User: The target is a GNAT family N-acetyltransferase from Enterobacteriaceae: MSEFYSRAATVTDMPFIMGEFEDGARKGHFYEEILTSKVGKTFEQQLRLAIKTNEQGQYSGHFIYILLRRSDDKKVGLIWFCAALDPTGVPRLELRAVSVVKELRGKGYGSMLVSNMIA

The starting nanobody, numbered sequentially along its chain, is: QVQLQESGGGLVQAGGSLRLSCTYSGQTDSIIAMGWFRQAPGKERETVATIRWLRGRTQYADAVKGRFTISRDNAKDTVYLEMNSLKPEDTAVYYCASDDPFAGGSEYDNWGQGTQVTVSS

The predicted pose of the binder on its target:
Amino acid sequence: MSEFYSRAATVTDMPFIMGEFEDGARKGHFYEEILTSKVGKTFEQQLRLAIKTNEQGQYSGHFIYILLRRSDDKKVGLIWFCAALDPTGVPRLELRAVSVVKELRGKGYGSMLVSNMIA
Amino acid sequence: QVQLQESGGGLVQAGGSLRLSCTYSGQTDSIIAMGWFRQAPGKERETVATIRWLRGRTQYADAVKGRFTISRDNAKDTVYLEMNSLKPEDTAVYYCASDDPFAGGSEYDNWGQGTQVTVSS
Repeated sequence: MSEFYSRAATVTDMPFIMGEFEDGARKGHFYEEILTSKVGKTFEQQLRLAIKTNEQGQYSGHFIYILLRRSDDKKVGLIWFCAALDPTGVPRLELRAVSVVKELRGKGYGSMLVSNMIA
Repeated sequence: QVQLQESGGGLVQAGGSLRLSCTYSGQTDSIIAMGWFRQAPGKERETVATIRWLRGRTQYADAVKGRFTISRDNAKDTVYLEMNSLKPEDTAVYYCASDDPFAGGSEYDNWGQGTQVTVSS
């Protein structure tokens, strides 16, 4: 049995998700602009709508998954990818972000999340 | 969604000047940057100039530094490209594009339809 598992995000995950993106933004790993109130509020509202759309069984084009520790169900990571078109108009899945909490970084869990979503 | 409309292209003699305009509308509160890009026949599209909303930072391709200026007029919801000392090698279709953190995986997710600039010798 794996030490960790993943599931689709729900809107109740938004505090964790925004915390990870804001931490990434402060460290130069995500768009700095989300730390401003206007861009940050709009980004959060768009992401919340996408997650809620998926919860309702509809297709938002965005896929957000949470990595959880099985022993205590603590949220320890996330992955976000979307359906996009490249500049020539060919559809593809595009990785938007991957994050794991600090105590798990450098141990391959980010790569594991990416591998599981591709499969 | 963001809508972008380019204007100001045309035919000009070498050494001449043009100003391109890109008016943006729609869901513009999420824009973090805009830029001008160009594509000549048989070549890949290339970055010409970009401007970020945060602190107004600009960047330019080496080929246009000192000749082109990107600027933003918030009151008119417009980004400009001032093109001076134009050369025949500047001939291309010029596109404006915008970027926001949510819309797509690559930078610059919304594109205008383009405006032709032709520089004759």

Expert: All structures, and all gains or losses in binding, are computed rather than measured.

User: The first mutant combines Leu54Glu, Arg57Lys, Phe102Leu and Ser106Phe. In the parent, Leu54 touches target Glu32 and Glu33, Arg57 has no steady partner, Phe102 nestles among target Phe43, Leu47, His62 and Trp80, and Ser106 has a backbone hydrogen bond with target Glu94. Does predicted binding get worse or better?

Expert: Much worse, most likely, and no reliable pose emerges. Glutamate may repel the acidic target residues, and leucine may underfill the aromatic pocket.

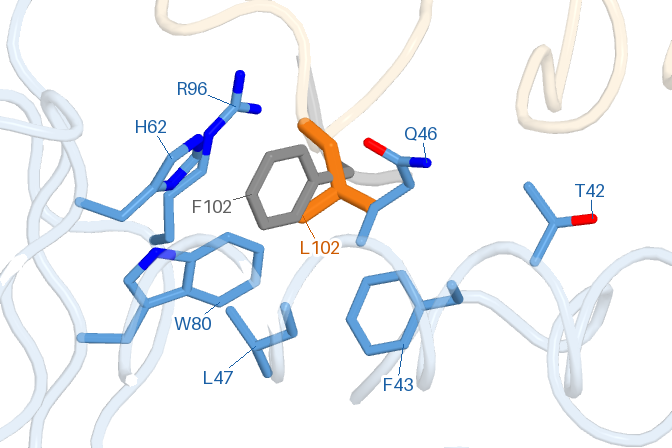
Phe102Leu is shown with the old side chain gray, the new one orange, and target residues including Phe43 and Trp80 blue. The close-ups each come from a single predicted structure, whose polar contacts are dashed; the description keeps to bonds found in a majority of the models.

User: Binder Ile32 rests against target Tyr31, Glu33 and Val39. Would Ile32Phe with Leu54Glu, Phe102Leu and Ser106Gly hurt the grip?

Expert: Yes, it is predicted to weaken binding. The placement is uncertain, and the repeated substitutions remain suspects, though neither is isolated.

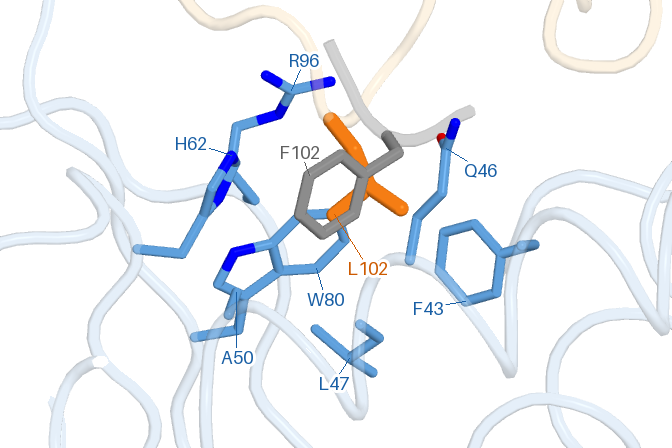
Phe102Leu is shown with target Phe43, Leu47 and Trp80.

User: In CDR3, Pro101 contacts target Tyr31, Ile34, Val39 and Phe43, while Gly105 grazes target Tyr31, Glu94 and Arg96. How does Pro101Val with Gly105Pro rank against the parent?

Expert: The parent is predicted to bind more strongly. The mutant has no dependable pose; perhaps the Pro101 ring shapes the loop against that hydrophobic patch.

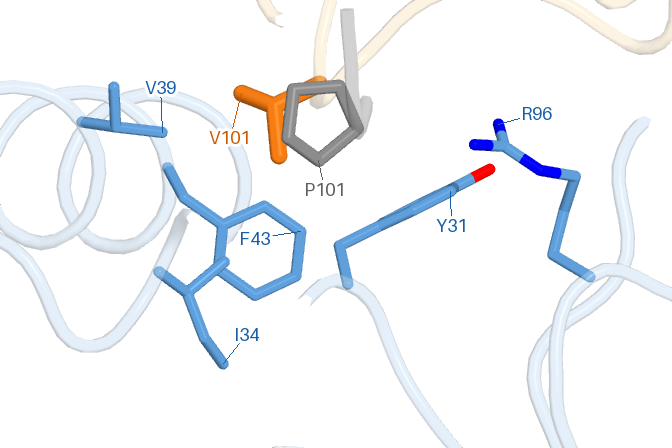
Pro101Val is shown with target Tyr31, Val39 and Phe43.

User: Binder Ala103 only brushes target Arg96. How does Ala103Asn with Gly105Pro stack up?

Expert: Ahead in the predictions, so it becomes the parent. Pro105 settles against target Glu94, Ser106 loses its bond there, and Asn103 makes only light contact. Proline may stiffen the loop usefully, which points to Pro101Val as the previous mutant's problem.

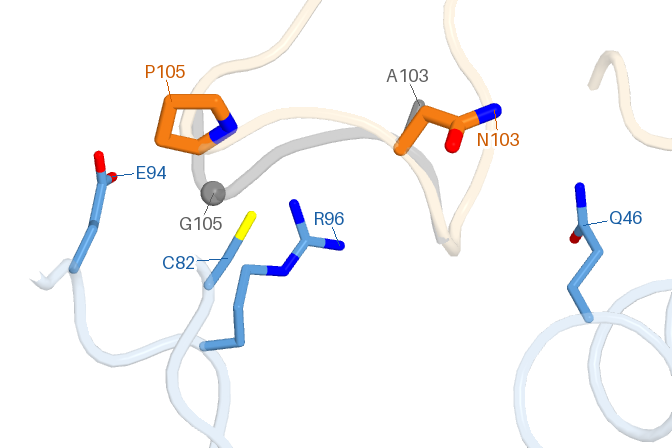
Gly105Pro and Ala103Asn are shown with target Gln46, Glu94 and Arg96.

User: Binder Phe102 fills the pocket, and Gly104 has a backbone hydrogen bond with target Arg96. Is binding worse or better with Phe102Leu and Gly104Arg?

Expert: Far worse, by prediction, with no convincing pose. Arginine may repel target Arg96, compounding any poorer fit in the pocket.

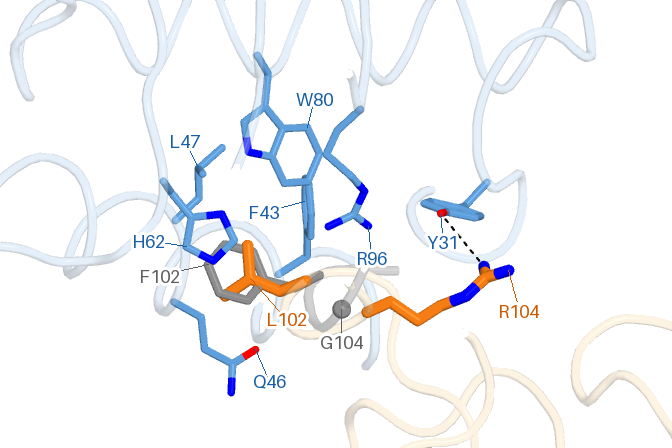
Phe102Leu and Gly104Arg are shown with target Phe43, Trp80 and Arg96.

User: In CDR1, Ser30 skims target Thr42 and Gln46, and Ile32 meets target Tyr31, Glu33 and Val39. Would Ser30His with Ile32Tyr hurt?

Expert: Yes, modelled binding weakens greatly. His30 makes fuller contact and Tyr32 keeps the same partners, but binder Asp29 loses its salt bridge to target Lys38, and Pro101 leaves target Ile34 and Val39. The added bulk may disturb neighbouring contacts.

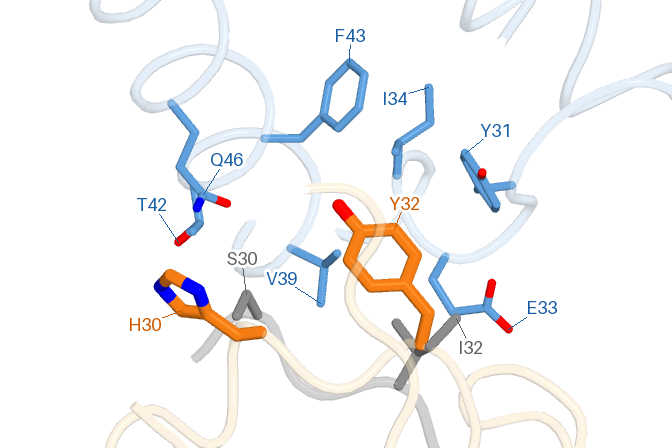
Ile32Tyr and Ser30His are shown with target Tyr31, Val39 and Thr42.

User: Asp29Lys with Phe102Val alters that salt bridge and the pocket residue. Which binds more strongly, mutant or parent?

Expert: The parent, by a wide predicted margin. The mutant cannot be placed confidently. Lysine probably repels target Lys38, and valine may be too short for the pocket.

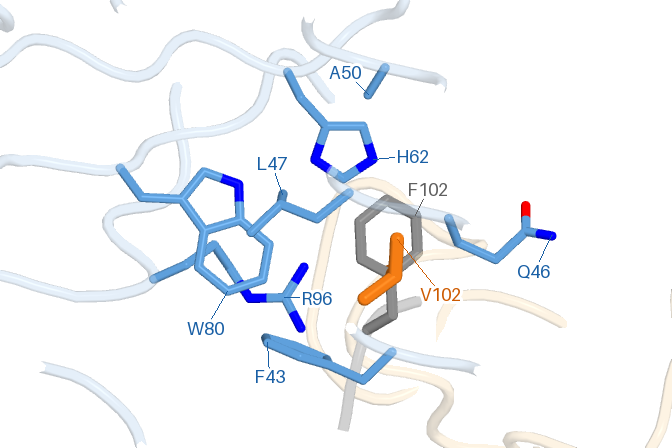
Phe102Val is shown with target Phe43, Leu47 and Trp80.

User: Binder Met34 has no steady target contact, while Gly104 bonds to target Arg96. How does Met34Val with Gly104Pro compare?

Expert: It comes out ahead computationally, and both substitutions carry forward. Pro104 lies against target Arg96, while Val34 stays off the interface. Binder Asp99 gains a hydrogen bond to target Tyr31 and Tyr108 reaches target Pro87, although Pro101 loses its backbone bond to target Arg96 and Pro105 leaves target Glu94. A stiffer CDR3 may help, but Val34 could contribute indirectly.

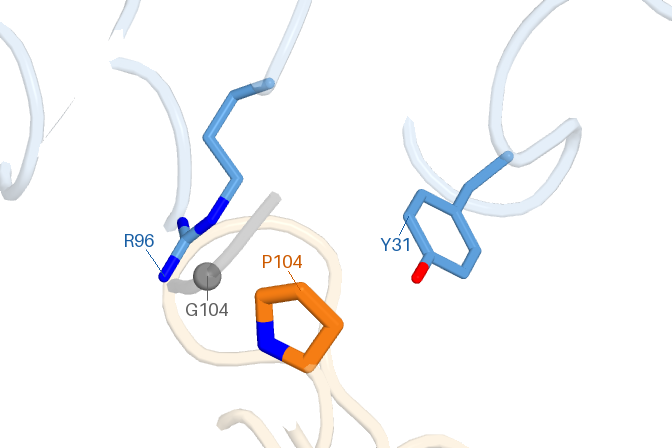
Gly104Pro is shown with target Tyr31 and Arg96, the old binder laid onto the new pose.

User: Binder Asp100 grazes target Tyr31, and Phe102 occupies the pocket with a backbone bond to target Arg96. Is Asp100Gly with Phe102Met worse or better?

Expert: Most likely neither; predicted binding is about level, so the parent stays. Met102 loses the bond but keeps the pocket contacts, and Gly100 remains peripheral. Long, flexible methionine may mould itself to the space phenylalanine fills.

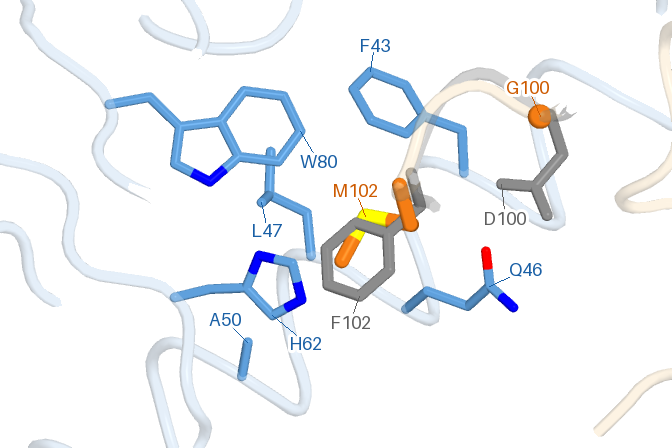
Phe102Met and Asp100Gly are shown with target Phe43, His62 and Trp80.

User: Binder Trp53 lacks a steady partner, and Asp99 hydrogen-bonds to target Tyr31. Would Trp53Phe and Asp99Leu, together with Asp100Gly and Phe102Met, hurt the grip?

Expert: No, they are expected to improve it, and this becomes the parent. Leu99 and Pro105 lie against target Tyr31, Asn103 gains a backbone bond to it, and Met102 fills the pocket. Since the last two substitutions were neutral as a pair, the gain probably involves leucine covering the tyrosine ring, or an indirect effect of Phe53, which makes no steady contact.

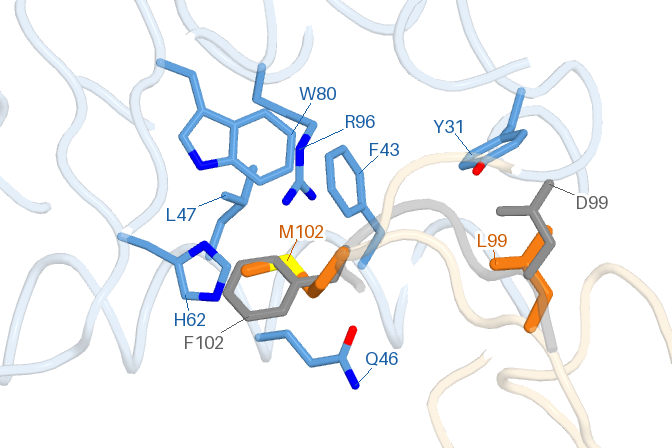
Phe102Met and Asp99Leu are shown with target Tyr31, Phe43 and Trp80.

User: Binder Ile32 and Pro105 now touch target Tyr31, Arg52 forms a salt bridge with target Glu33, and Pro101 meets target Val39 and Phe43. How does a mutant with Ile32Leu, Arg52Ile, Pro101Asn and Pro105Met rank?

Expert: The parent is predicted to be far stronger. No trustworthy pose results, but removing a salt bridge and putting polar asparagine on a hydrophobic patch could both cost.

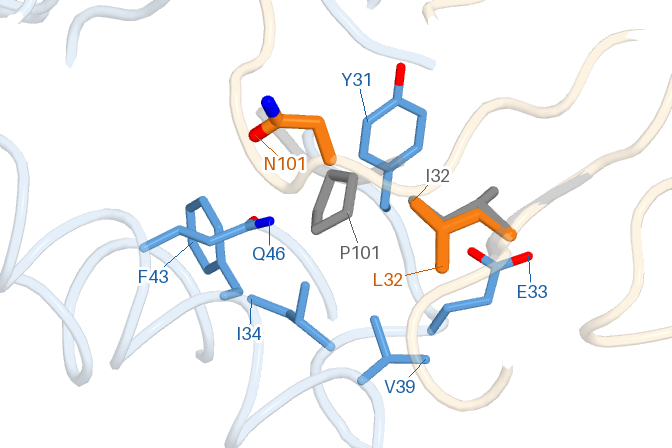
Pro101Asn and Ile32Leu are laid onto the earlier pose, beside target Tyr31, Val39 and Phe43.

User: Binder Asp29, Ser30, Ile32 and Arg52 meet target Lys38, Thr42, Tyr31 and Glu33, respectively. How does combining Asp29Glu, Ser30Ala, Ile32Asn and Arg52Gly stack up?

Expert: Far behind in predicted binding, with the pose unresolved. Glu29 keeps its charge, so losing the arginine and the hydrophobic isoleucine seems the likelier cause.

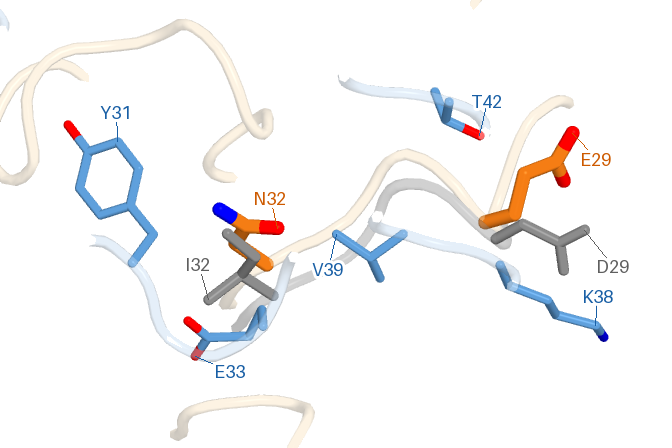
Ile32Asn and Asp29Glu are shown with target Tyr31, Glu33 and Lys38.

User: Binder Arg55 pairs with target Glu32, and Pro101 sits on target Val39 and Phe43. Is Arg55Leu with Pro101Leu worse or better?

Expert: Much worse, the predictions say. Leu55 hardly reaches target Glu32, though binder Arg57 takes over the salt bridge. Leu101 adds target Thr42, which binder Ser30 loses. These contacts do not explain so large a drop.

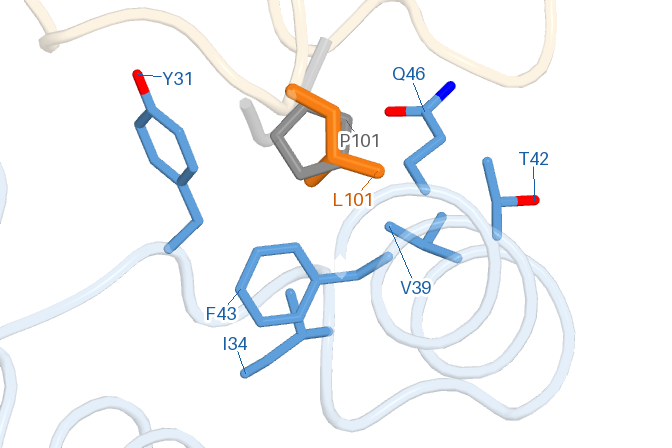
Pro101Leu is shown with target Val39, Thr42 and Phe43.

User: Binder Ile32, Arg52 and Leu54 all contact target Glu33, while Pro101 covers the hydrophobic patch. Would Ile32Leu, Arg52Asn, Leu54Arg and Pro101Ser together hurt?

Expert: Yes, expected binding falls sharply, leaving no clear pose. An arginine at 54 apparently cannot make up for the other changes, including the loss of Arg52 and Pro101.

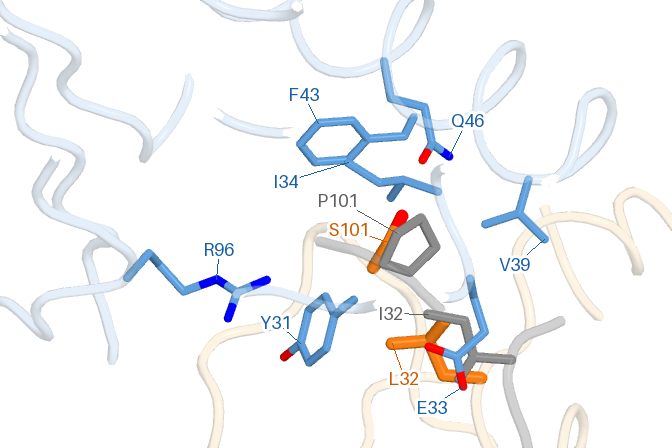
Pro101Ser and Ile32Leu are shown with target Tyr31, Glu33 and Phe43.

User: Binder Asn103 has a backbone bond to target Tyr31, which Pro105 also touches. Which is stronger, the parent or Asn103Tyr with Pro105Ile?

Expert: The parent, as modelled. Tyr103 keeps that bond, hydrogen-bonds to target His62 and contacts target Cys82, while Ile105 trades packing for a backbone bond to target Tyr31. Losing proline's rigidity may outweigh the added contacts.

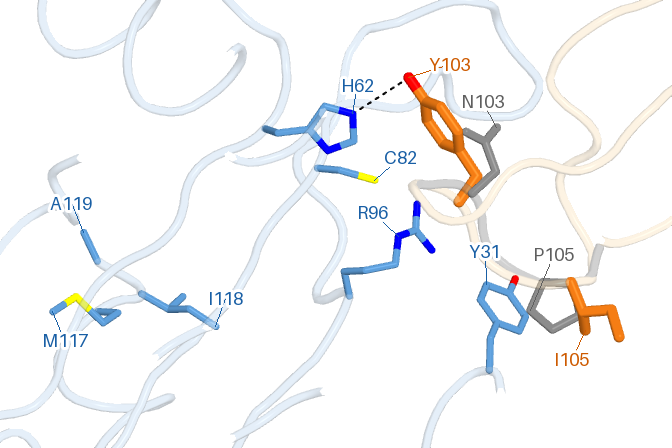
Asn103Tyr and Pro105Ile are shown with target Tyr31, His62 and Cys82.

User: Binder Ser30 rests on target Thr42, and Pro104 on target Arg96. How does Ser30Phe with Pro104Asp compare?

Expert: It falls behind in predicted binding. Phe30 keeps its partner, but Asp104 only skims target Arg96 and Tyr31, forming no salt bridge. Proline's shape may matter more here than an opposite charge.

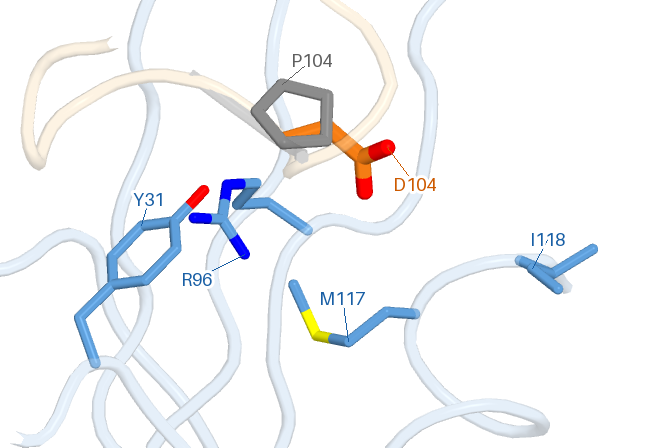
Pro104Asp is shown with target Tyr31 and Arg96.

User: Binder Ile31 brushes target Val39, Leu54 touches target Glu32 and Glu33, and Leu99 and Pro105 contact target Tyr31. Is combining Ile31Leu, Leu54Ser, Leu99Gly and Pro105Asp worse or better?

Expert: Far worse, by prediction, and the pose shifts. Ser54 hydrogen-bonds to target Glu33, but Leu31, Gly99 and Asp105 make no steady contact, and Asn103 loses its bond. Disrupting the cluster around target Tyr31 is a plausible cause.

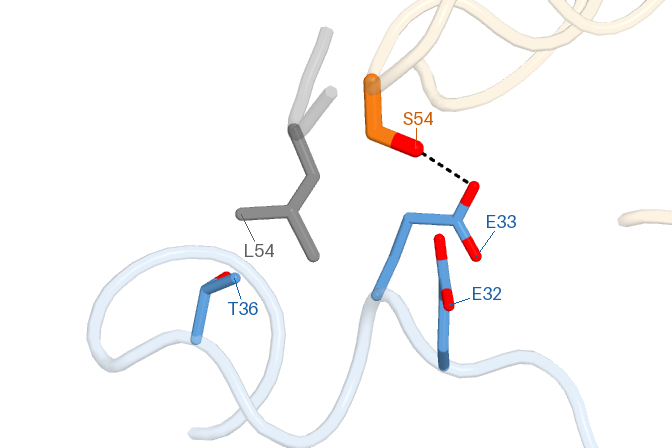
Leu54Ser is shown with target Glu32, Glu33 and Thr36.

User: Binder Ser30, Ile32, Pro101 and Pro104 lie against target Thr42, Tyr31, Phe43 and Arg96, respectively. Would Ser30Asn, Ile32Pro, Pro101Ala and Pro104Thr together loosen the grip?

Expert: Yes, computed binding is much weaker, without a settled pose. CDR3 may slacken as it loses prolines, while a new proline may distort CDR1.

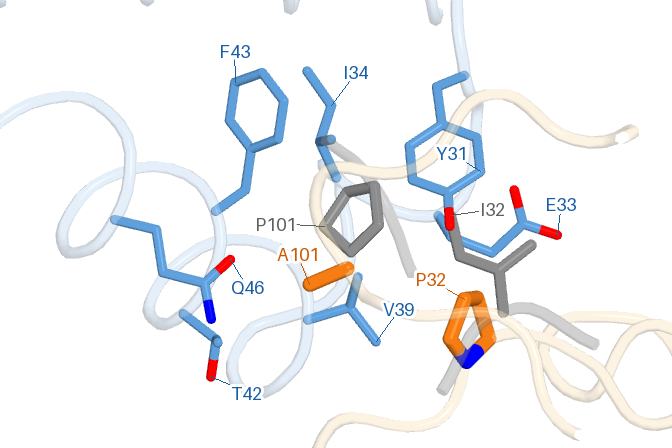
Pro101Ala and Ile32Pro are shown with target Tyr31, Val39 and Phe43.

User: Binder Ile32 contacts target Tyr31 and Glu33, and Pro104 contacts target Arg96. How does Ile32Lys with Pro104Trp rank?

Expert: The parent is predicted to bind far more strongly, and the mutant's placement is doubtful. Lysine may pack poorly despite the nearby glutamate, and tryptophan may be too bulky.

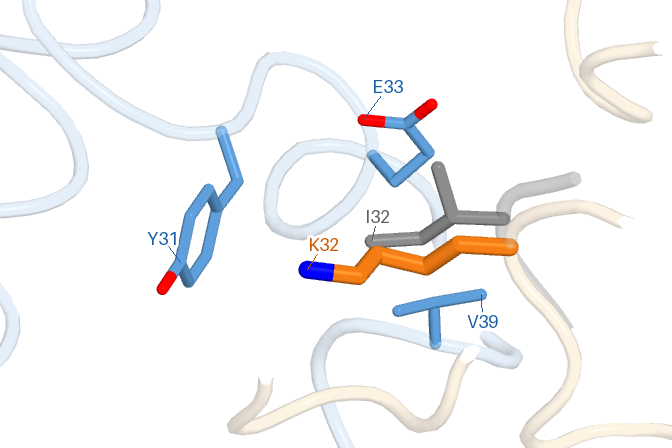
Ile32Lys is shown with target Tyr31, Glu33 and Val39.

User: Which design is best overall?

Expert: The one carrying Met34Val, Trp53Phe, Asp99Leu, Asp100Gly, Phe102Met, Ala103Asn, Gly104Pro and Gly105Pro. It is predicted to bind far better than the start, with a moderately confident interface: QVQLQESGGGLVQAGGSLRLSCTYSGQTDSIIAVGWFRQAPGKERETVATIRFLRGRTQYADAVKGRFTISRDNAKDTVYLEMNSLKPEDTAVYYCASLGPMNPPSEYDNWGQGTQVTVSS

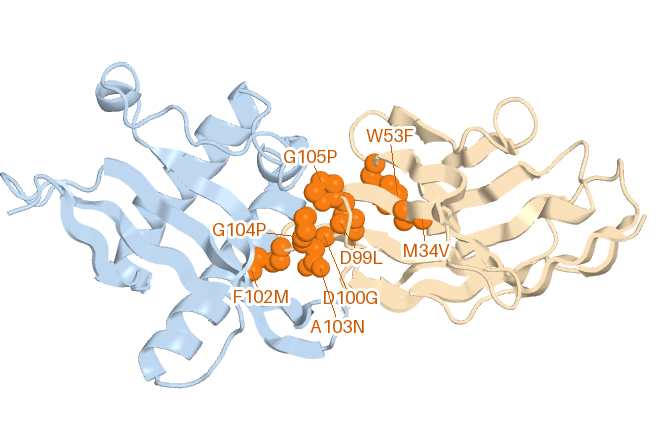
The final complex shows the target pale blue, the binder pale orange, and side chains that differ from the start as orange spheres.

User: What does this target want from a binder?

Expert: The predictions favor a hydrophobic, proline-rich CDR3. That means phenylalanine or methionine at 102 for the pocket of target Phe43, Gln46, Leu47, His62 and Trp80, with Pro101 on target Val39 and Phe43, and Pro104 on target Arg96. Binder Leu99, Pro105 and a backbone bond at 103 engage target Tyr31.

Around that core, they favor small Ser30 and hydrophobic Ile32 and Leu54 on the binder, plus complementary charges: Asp29 for target Lys38, Arg52 for target Glu33, and Arg55 for target Glu32.

They disfavor leucine or valine at 102, replacing those prolines or Ile32, adding bulk in CDR1, and removing those charges. Because every mutant combines substitutions, these preferences for single positions remain inferences.